# Substitutions in a minibinder against a Streptomycetaceae universal stress protein

Target, a universal stress protein from Streptomycetaceae: MPTTSARRPCPEQRVLVLVGFNGSPRGDRALAYAAGHAARTGADLLLLAADEDPALWPTHVRRRDQRVQALLRQAEAVLAGLDVRWRMQISDAAPSAALRDCARRCHADLIVVGASTARWRRLLSHRVGAALARDAPAPILVVP

Starting minibinder, 75 residues: DIEDEAEDALKNGEFVPYPENVPEYIAKRLPQPWVKLEGVEEDDPEFKDFYVYAQPAEENGKPFAVLLITPKPKQ

The predicted pose of the binder on its target:
Amino acid sequence: MPTTSARRPCPEQRVLVLVGFNGSPRGDRALAYAAGHAARTGADLLLLAADEDPALWPTHVRRRDQRVQALLRQAEAVLAGLDVRWRMQISDAAPSAALRDCARRCHADLIVVGASTARWRRLLSHRVGAALARDAPAPILVVP
Amino acid sequence: DIEDEAEDALKNGEFVPYPENVPEYIAKRLPQPWVKLEGVEEDDPEFKDFYVYAQPAEENGKPFAVLLITPKPKQ
């Protein structure tokens, strides 16, 4: 007799919320929103640090490490006091491709991005951005 | 502007309990209710294949709208 059921939620099947995070104030608001949701619902949180322009990532290892540590400190500050399991991944791919690839690889259940509506509209109208939304493995929440 | 449309829709009260084409286990975890935005594709054709919903949110007493974008079923 099977004792587990893949048909029902269980503690091992925690929802995964993927958040685009870049340390901007808009990104911080999206992270806080996603973290509040994750804390209330018992979901895991995955932060994806991907810059709007990959050329803005430092090319020198020491400066890149400093950027990563700054992002970690900022995430810790936003998430302070919240009872949420979280981790962060870094991508030097363009944000839309990075989000799609990460969501697919990690089986994200919800994608949260910080973006103005006008900016998200531009991303959706770009061929890559439209392909992300059309082929996204999960619903997308946009926090303006 | 879709953000302005969301604010207008929230004021007019076209509420639904759950967004369409979202897995039930996700939809039940989202705050409720939602307002479905109609006719968005008239000004923004890139939304033709998507449902768009809005939900009120607040930051430091300031209201704003969170958007949910889900694909329509493929034809």

The site centered on the target strand spanning Ile140 to Val143, which paired with the backbone of binder strand 2. Binder helix 2 lay against target Val15, His37, Thr41, Asp109 and Leu110, while a binder loop reached target Arg121 and Leu124.

All structures and binding changes here were computed predictions, not observations. Each step modified the template, the best design so far, and was compared with it.

## 1. D44A and A65V

Binder loop residue Asp44 formed a salt bridge with target Arg121, and Ala65 in strand 2 grazed target Val142 and Pro144. The pair was computed to be neutral and was not kept. Ala44 lost the bridge and Val65 added little, though a new hydrogen bond from binder Asp43's backbone to Arg121 may have compensated.

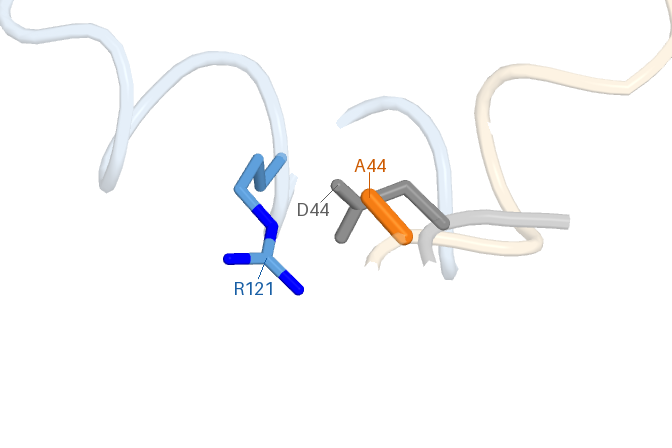
D44A beside target Arg121, with the old side chain gray, the new one orange and the target blue. Dashes in these pictures mark polar contacts in a single prediction; the discussion ignores those that don't recur across predictions.

## 2. R29F and P31N

Binder Arg29, in helix 2, rested on target Val15 and Thr41, while loop residue Pro31 brushed target Tyr33 and Arg40. Computed to be favorable, these substitutions entered the template. Phe29 settled among target Val17, His37, Ala38, Thr41, Ala43 and Leu110, and Asn31 stayed peripheral. An aromatic ring probably suited this largely nonpolar pocket better than a charged group, although neither substitution was tested alone.

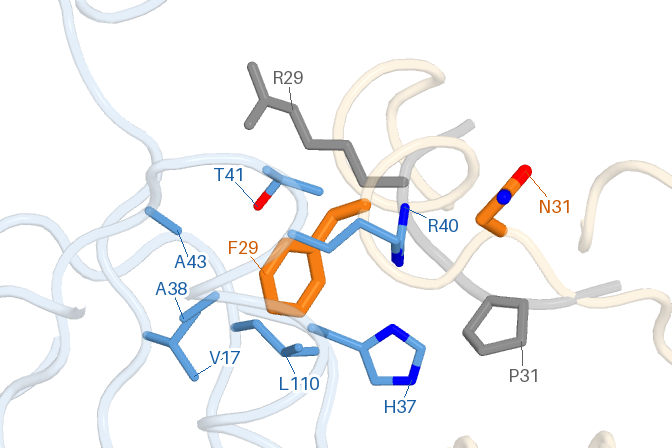
R29F and P31N with target Val17, His37, Ala38, Arg40, Thr41, Ala43 and Leu110.

## 3. V22L

Val22, in a binder loop, only just reached target Pro139. Leucine was computed to make no appreciable difference, so valine stayed. The longer side chain did pack against Pro139, apparently too small a gain to matter.

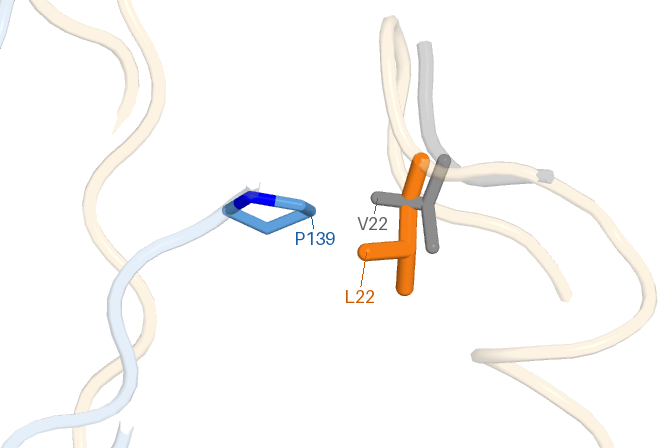
V22L beside target Pro139.

## 4. A57S and L67E

Ala57 in binder strand 1 touched target Tyr33. Leu67 in strand 2 lay against target Trp120 and paired with the backbone of Val142. The step was computed to be unfavorable and was discarded. The backbone pairing survived, but both side-chain contacts disappeared, suggesting that polar groups fitted poorly beside one or both aromatic rings.

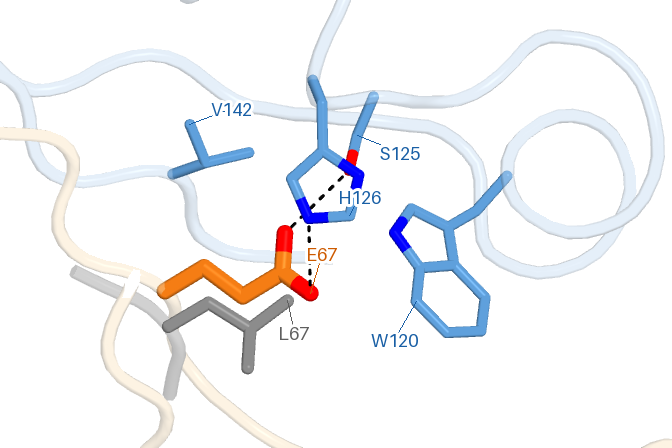
L67E with target Trp120, Ser125, His126 and Val142.

## 5. Y25H and F64Y

Tyr25 in binder helix 2 touched target Arg8 and hydrogen-bonded to Asp109. Phe64 in strand 2 contacted target Arg29, Val143 and Pro144. The computed effect was neutral, leaving the template unchanged. His25 kept the hydrogen bond and Tyr64 kept Pro144, so the other contacts may have been dispensable.

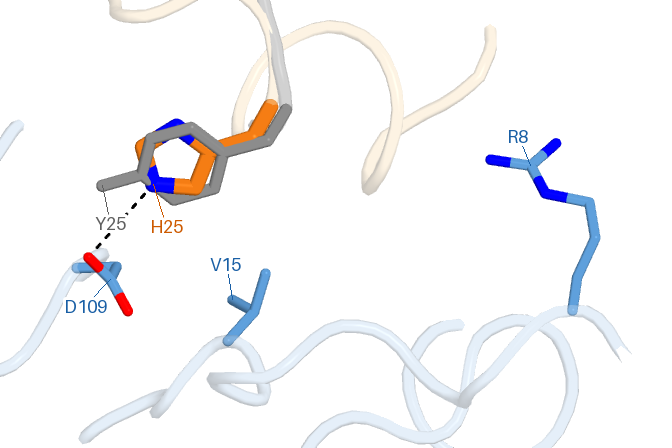
Y25H with target Arg8, Val15 and Asp109.

## 6. E3D and F29Y

Glu3 in binder helix 1 hydrogen-bonded to target Thr117, and binder Phe29 filled the pocket beside target Val17. This combination was computed to be unfavorable and was dropped. Asp3 preserved its contacts, while Tyr29 stayed in the pocket and bonded to the backbone of target Ala34. Burying the hydroxyl may have cost more than that bond returned, but E3D could also have contributed.

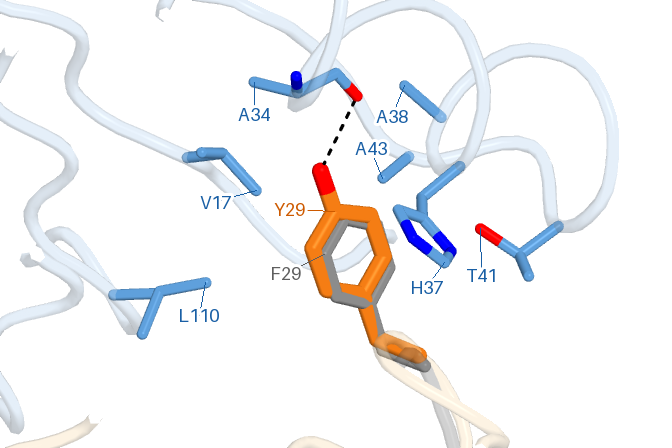
F29Y among target Val17, Ala34, His37, Ala38 and Leu110.

## 7. L68S and I69V

In binder strand 2, Leu68 leaned on target Leu141 and Ile69 paired with the backbone of target Ile140. The substitutions were computed to be neutral and were not adopted. Ser68 largely lost its packing, Val69 kept the pairing, and binder Pro23 gained contact with target Pro139. Leucine's bulk seemed unnecessary in this setting.

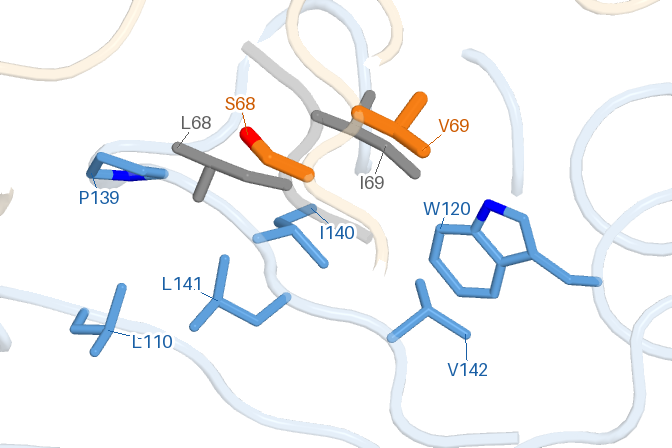
L68S and I69V with target Leu110, Trp120 and Pro139 to Val142.

## 8. L68K

Binder Leu68, against target Leu141, was next replaced alone. Lysine was computed to be strongly unfavorable, and leucine remained. No reliable bound arrangement emerged, so new contacts could not be assigned. Since serine had been tolerated, the likely problem was a long, charged side chain facing a nonpolar surface.

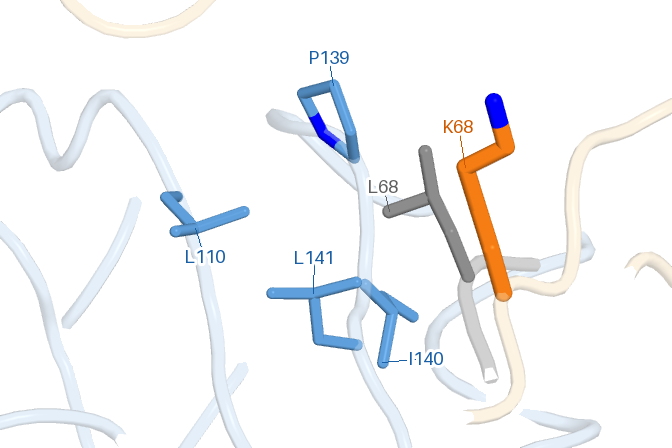
L68K with target Leu110, Pro139, Ile140 and Leu141.

## 9. K28R and E59S

Lys28 in binder helix 2 skimmed target Arg40, and Glu59 in strand 1 formed a salt bridge with target Arg29. With a neutral computed result, the template stood. Arg28 remained marginal and Ser59 gave up the bridge, which suggested that this ion pair contributed little.

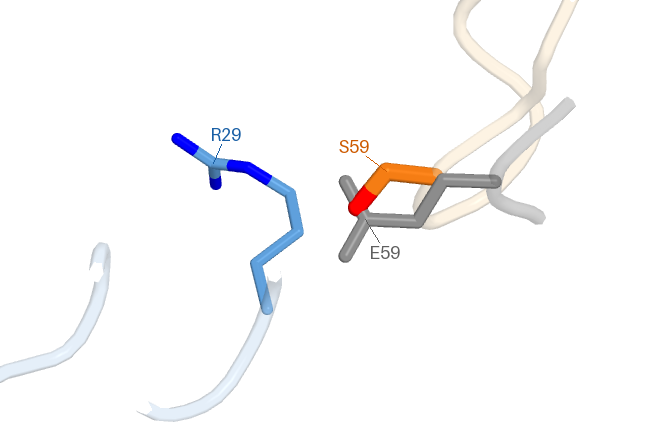
E59S beside target Arg29.

## 10. I69W and K74R

Binder Ile69 held target Ile140 through its backbone, and loop residue Lys74 lightly touched target Arg134 and Asp135. The step was computed to be neutral and was set aside. Trp69 reached target Trp120, Leu124 and Val142, and Arg74 formed a salt bridge with Asp135, while binder Phe50 lost Arg134. The contacts did not explain the absence of a gain.

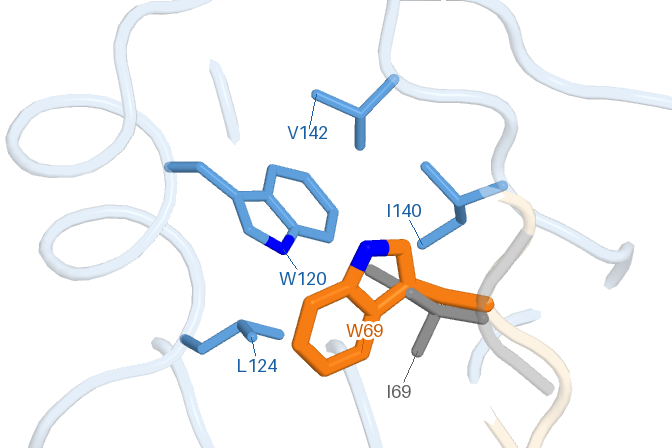
I69W with target Trp120, Leu124, Ile140 and Val142.

## 11. D49L and V66Y

Binder loop residue Asp49 grazed target Arg134, while Val66 in strand 2 sat against target Tyr33, Leu141 and Val143. Predicted binding was essentially unchanged, and neither substitution was kept. Leu49 found no stable partner. Tyr66 retained Tyr33 and Val143, but binder Ala57, Glu59 and Phe64 lost contacts, perhaps to accommodate the ring.

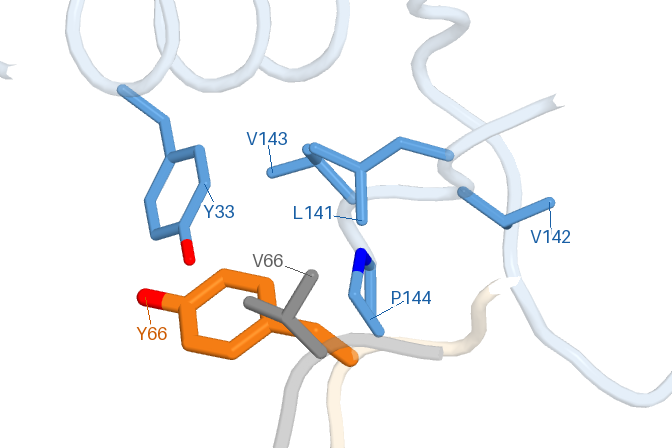
V66Y with target Tyr33 and Leu141 to Pro144.

## 12. V22M and F50M

Binder Val22 bordered target Pro139, and Phe50 in strand 1 covered target Ala133 and Arg134. The two methionines were computed to be neutral and were not carried forward. Met22 made no lasting contact, while Met50 kept both partners. The binder shifted, trading contacts elsewhere in a way that may have balanced out.

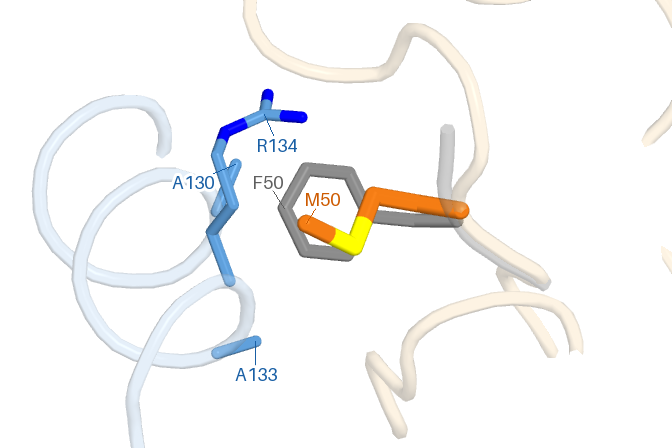
F50M with target Ala130, Ala133 and Arg134.

## 13. Y25R

Binder Tyr25 lay against target Arg8 and Asp109, hydrogen-bonding to the latter. This single substitution was computed to be favorable and gave a new template. Arg25 formed a salt bridge with Asp109, touched target Val15 and bonded to the backbone of target Gln13 and Arg14. Its positive charge probably complemented Asp109 better than tyrosine or a mostly uncharged histidine had.

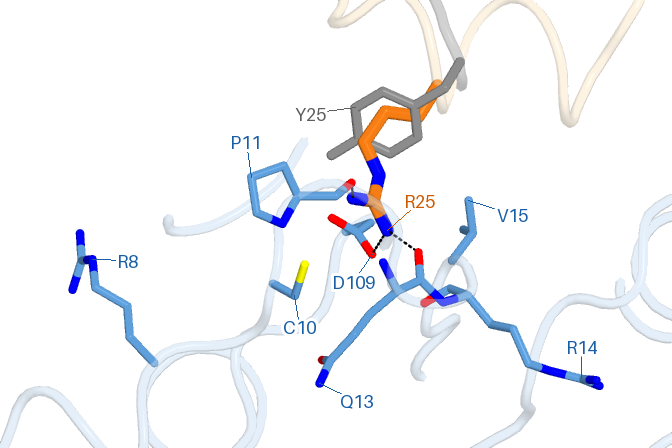
Y25R with target Arg8, Gln13, Arg14, Val15 and Asp109.

## 14. D1Y and F29I

Asp1, at the binder's terminus, had no stable target contact, whereas Phe29 occupied the pocket lined by target Val17, Ala38 and Leu110. The pair was computed to be unfavorable, so the template held. Tyr1 remained free. Ile29 packed only against target Val15, which binder Arg25 no longer touched. The shorter, branched side chain probably left the pocket unfilled.

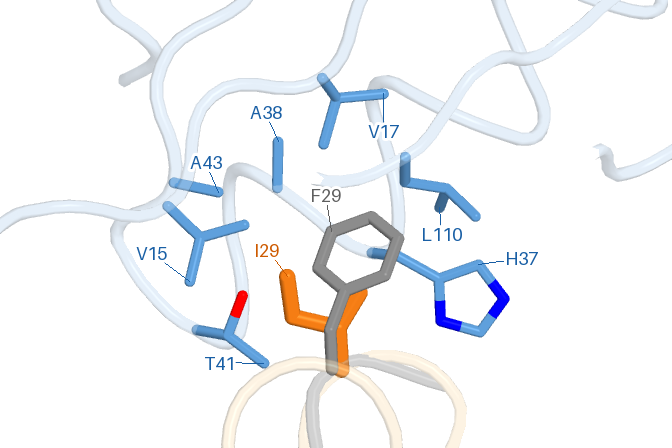
F29I with target Val15, Val17, His37, Ala38 and Leu110.

## 15. I26H

Ile26 in binder helix 2 contacted target Asp109 and Leu110. Histidine was computed to be neutral and was not retained. It bonded to the Asp109 backbone and reached target Pro139, but lost packing, including its own with Leu110 and that of binder Phe29 with target Ala38, may have offset this.

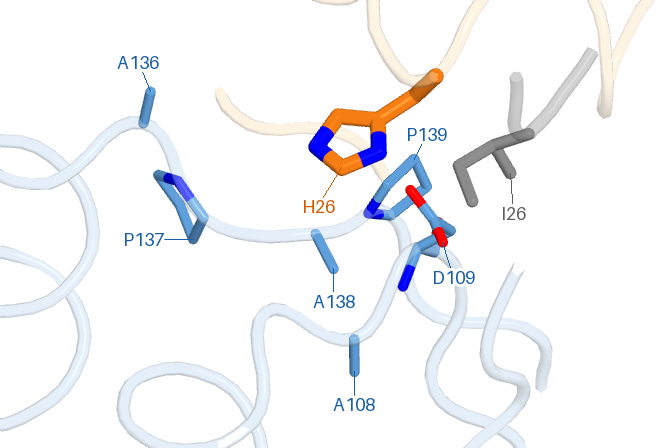
I26H with target Ala108, Asp109 and Ala136 to Pro139, the old binder overlaid on the new pose.

## 16. E59V and V66N

Binder Glu59 was paired with target Arg29, and binder Val66 rested on target Tyr33, Leu141 and Val143. Together the substitutions were computed to be favorable, and both joined the template. Val59 packed against target Arg29 and Pro144, while Asn66 made only glancing contacts. Since a serine at 59 had brought no gain, the new nonpolar packing was a plausible cause, though it could not be separated from V66N.

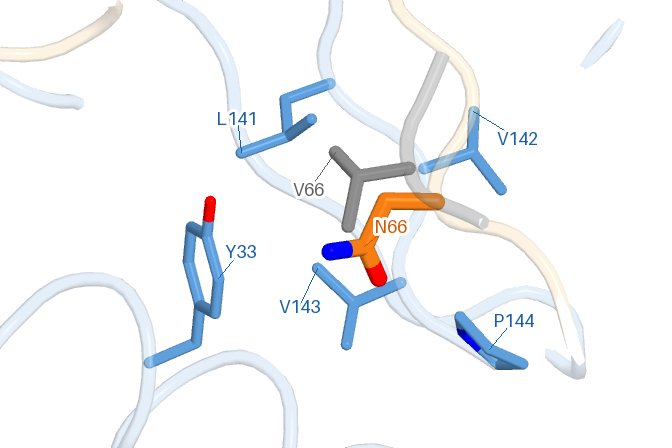
V66N with target Tyr33 and Leu141 to Pro144.

## 17. I26V and F64L

In this template, binder Ile26 touched target Val15 and Asp109, and binder Phe64 touched target Pro144. The smaller side chains were computed to be favorable and were adopted. Val26 met Asp109 and target Leu110, and Leu64 stayed on Pro144. A closer fit was possible, but these modest contact changes did not clearly explain the gain.

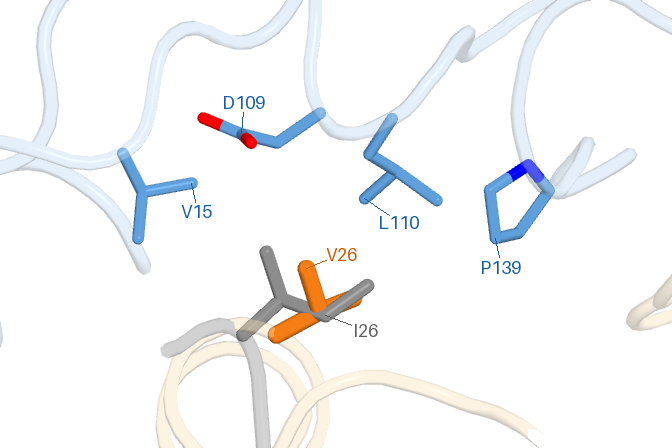
I26V with target Val15, Asp109, Leu110 and Pro139.

## 18. R25F and V59D

Binder Arg25 formed a salt bridge with target Asp109 and touched Val15, while binder Val59 lay on target Arg29 and Pro144. Computed to be unfavorable, the step was rejected. Phe25 kept both neighbors without the bridge, and Asp59 lost Pro144. Either loss could have been responsible.

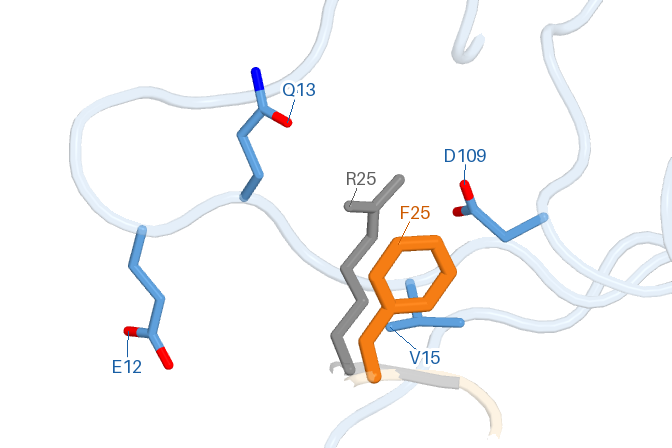
R25F with target Glu12, Gln13, Val15 and Asp109.

## Final design and target preferences

The best design came from step 17: DIEDEAEDALKNGEFVPYPENVPERVAKFLNQPWVKLEGVEEDDPEFKDFYVYAQPAEVNGKPLANLLITPKPKQ

It carried Y25R, I26V, R29F, P31N, E59V, F64L and V66N, which together were computed to be strongly favorable relative to the start, with a confidently predicted interface.

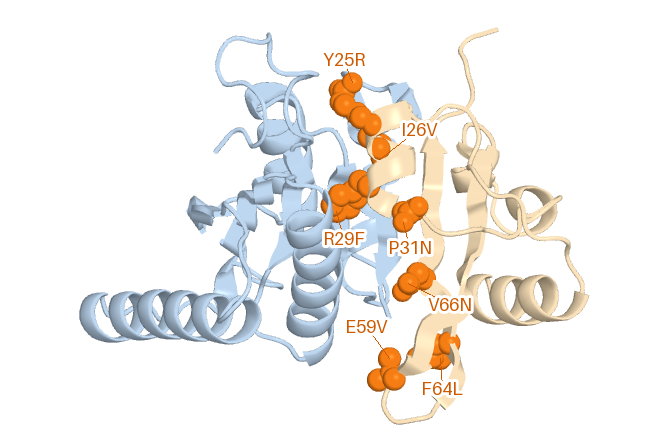
The final complex, with the target pale blue, the binder pale orange and side chains that differ from the start as orange spheres.

In binder helix 2, the predictions favored arginine at 25 opposite target Asp109, the only gain isolated to one substitution, and phenylalanine at 29 in the pocket around target Val17, Ala38 and Leu110. They also favored designs with aliphatic side chains at binder 26, beside Leu110, and at 59 and 64, around target Pro144, although these arrived in paired substitutions. Binder Leu67 and Ile69 supplied the modelled backbone pairing with target Val142 and Ile140, their nonpolar side chains resting on target Trp120.

The predictions argued most strongly against lysine at binder 68. From paired steps, they also disfavored tyrosine or isoleucine at 29, serine at 57 with glutamate at 67, and phenylalanine at 25 with aspartate at 59. Extra bulk at 22 or 69 brought no computed benefit, even when it added contacts.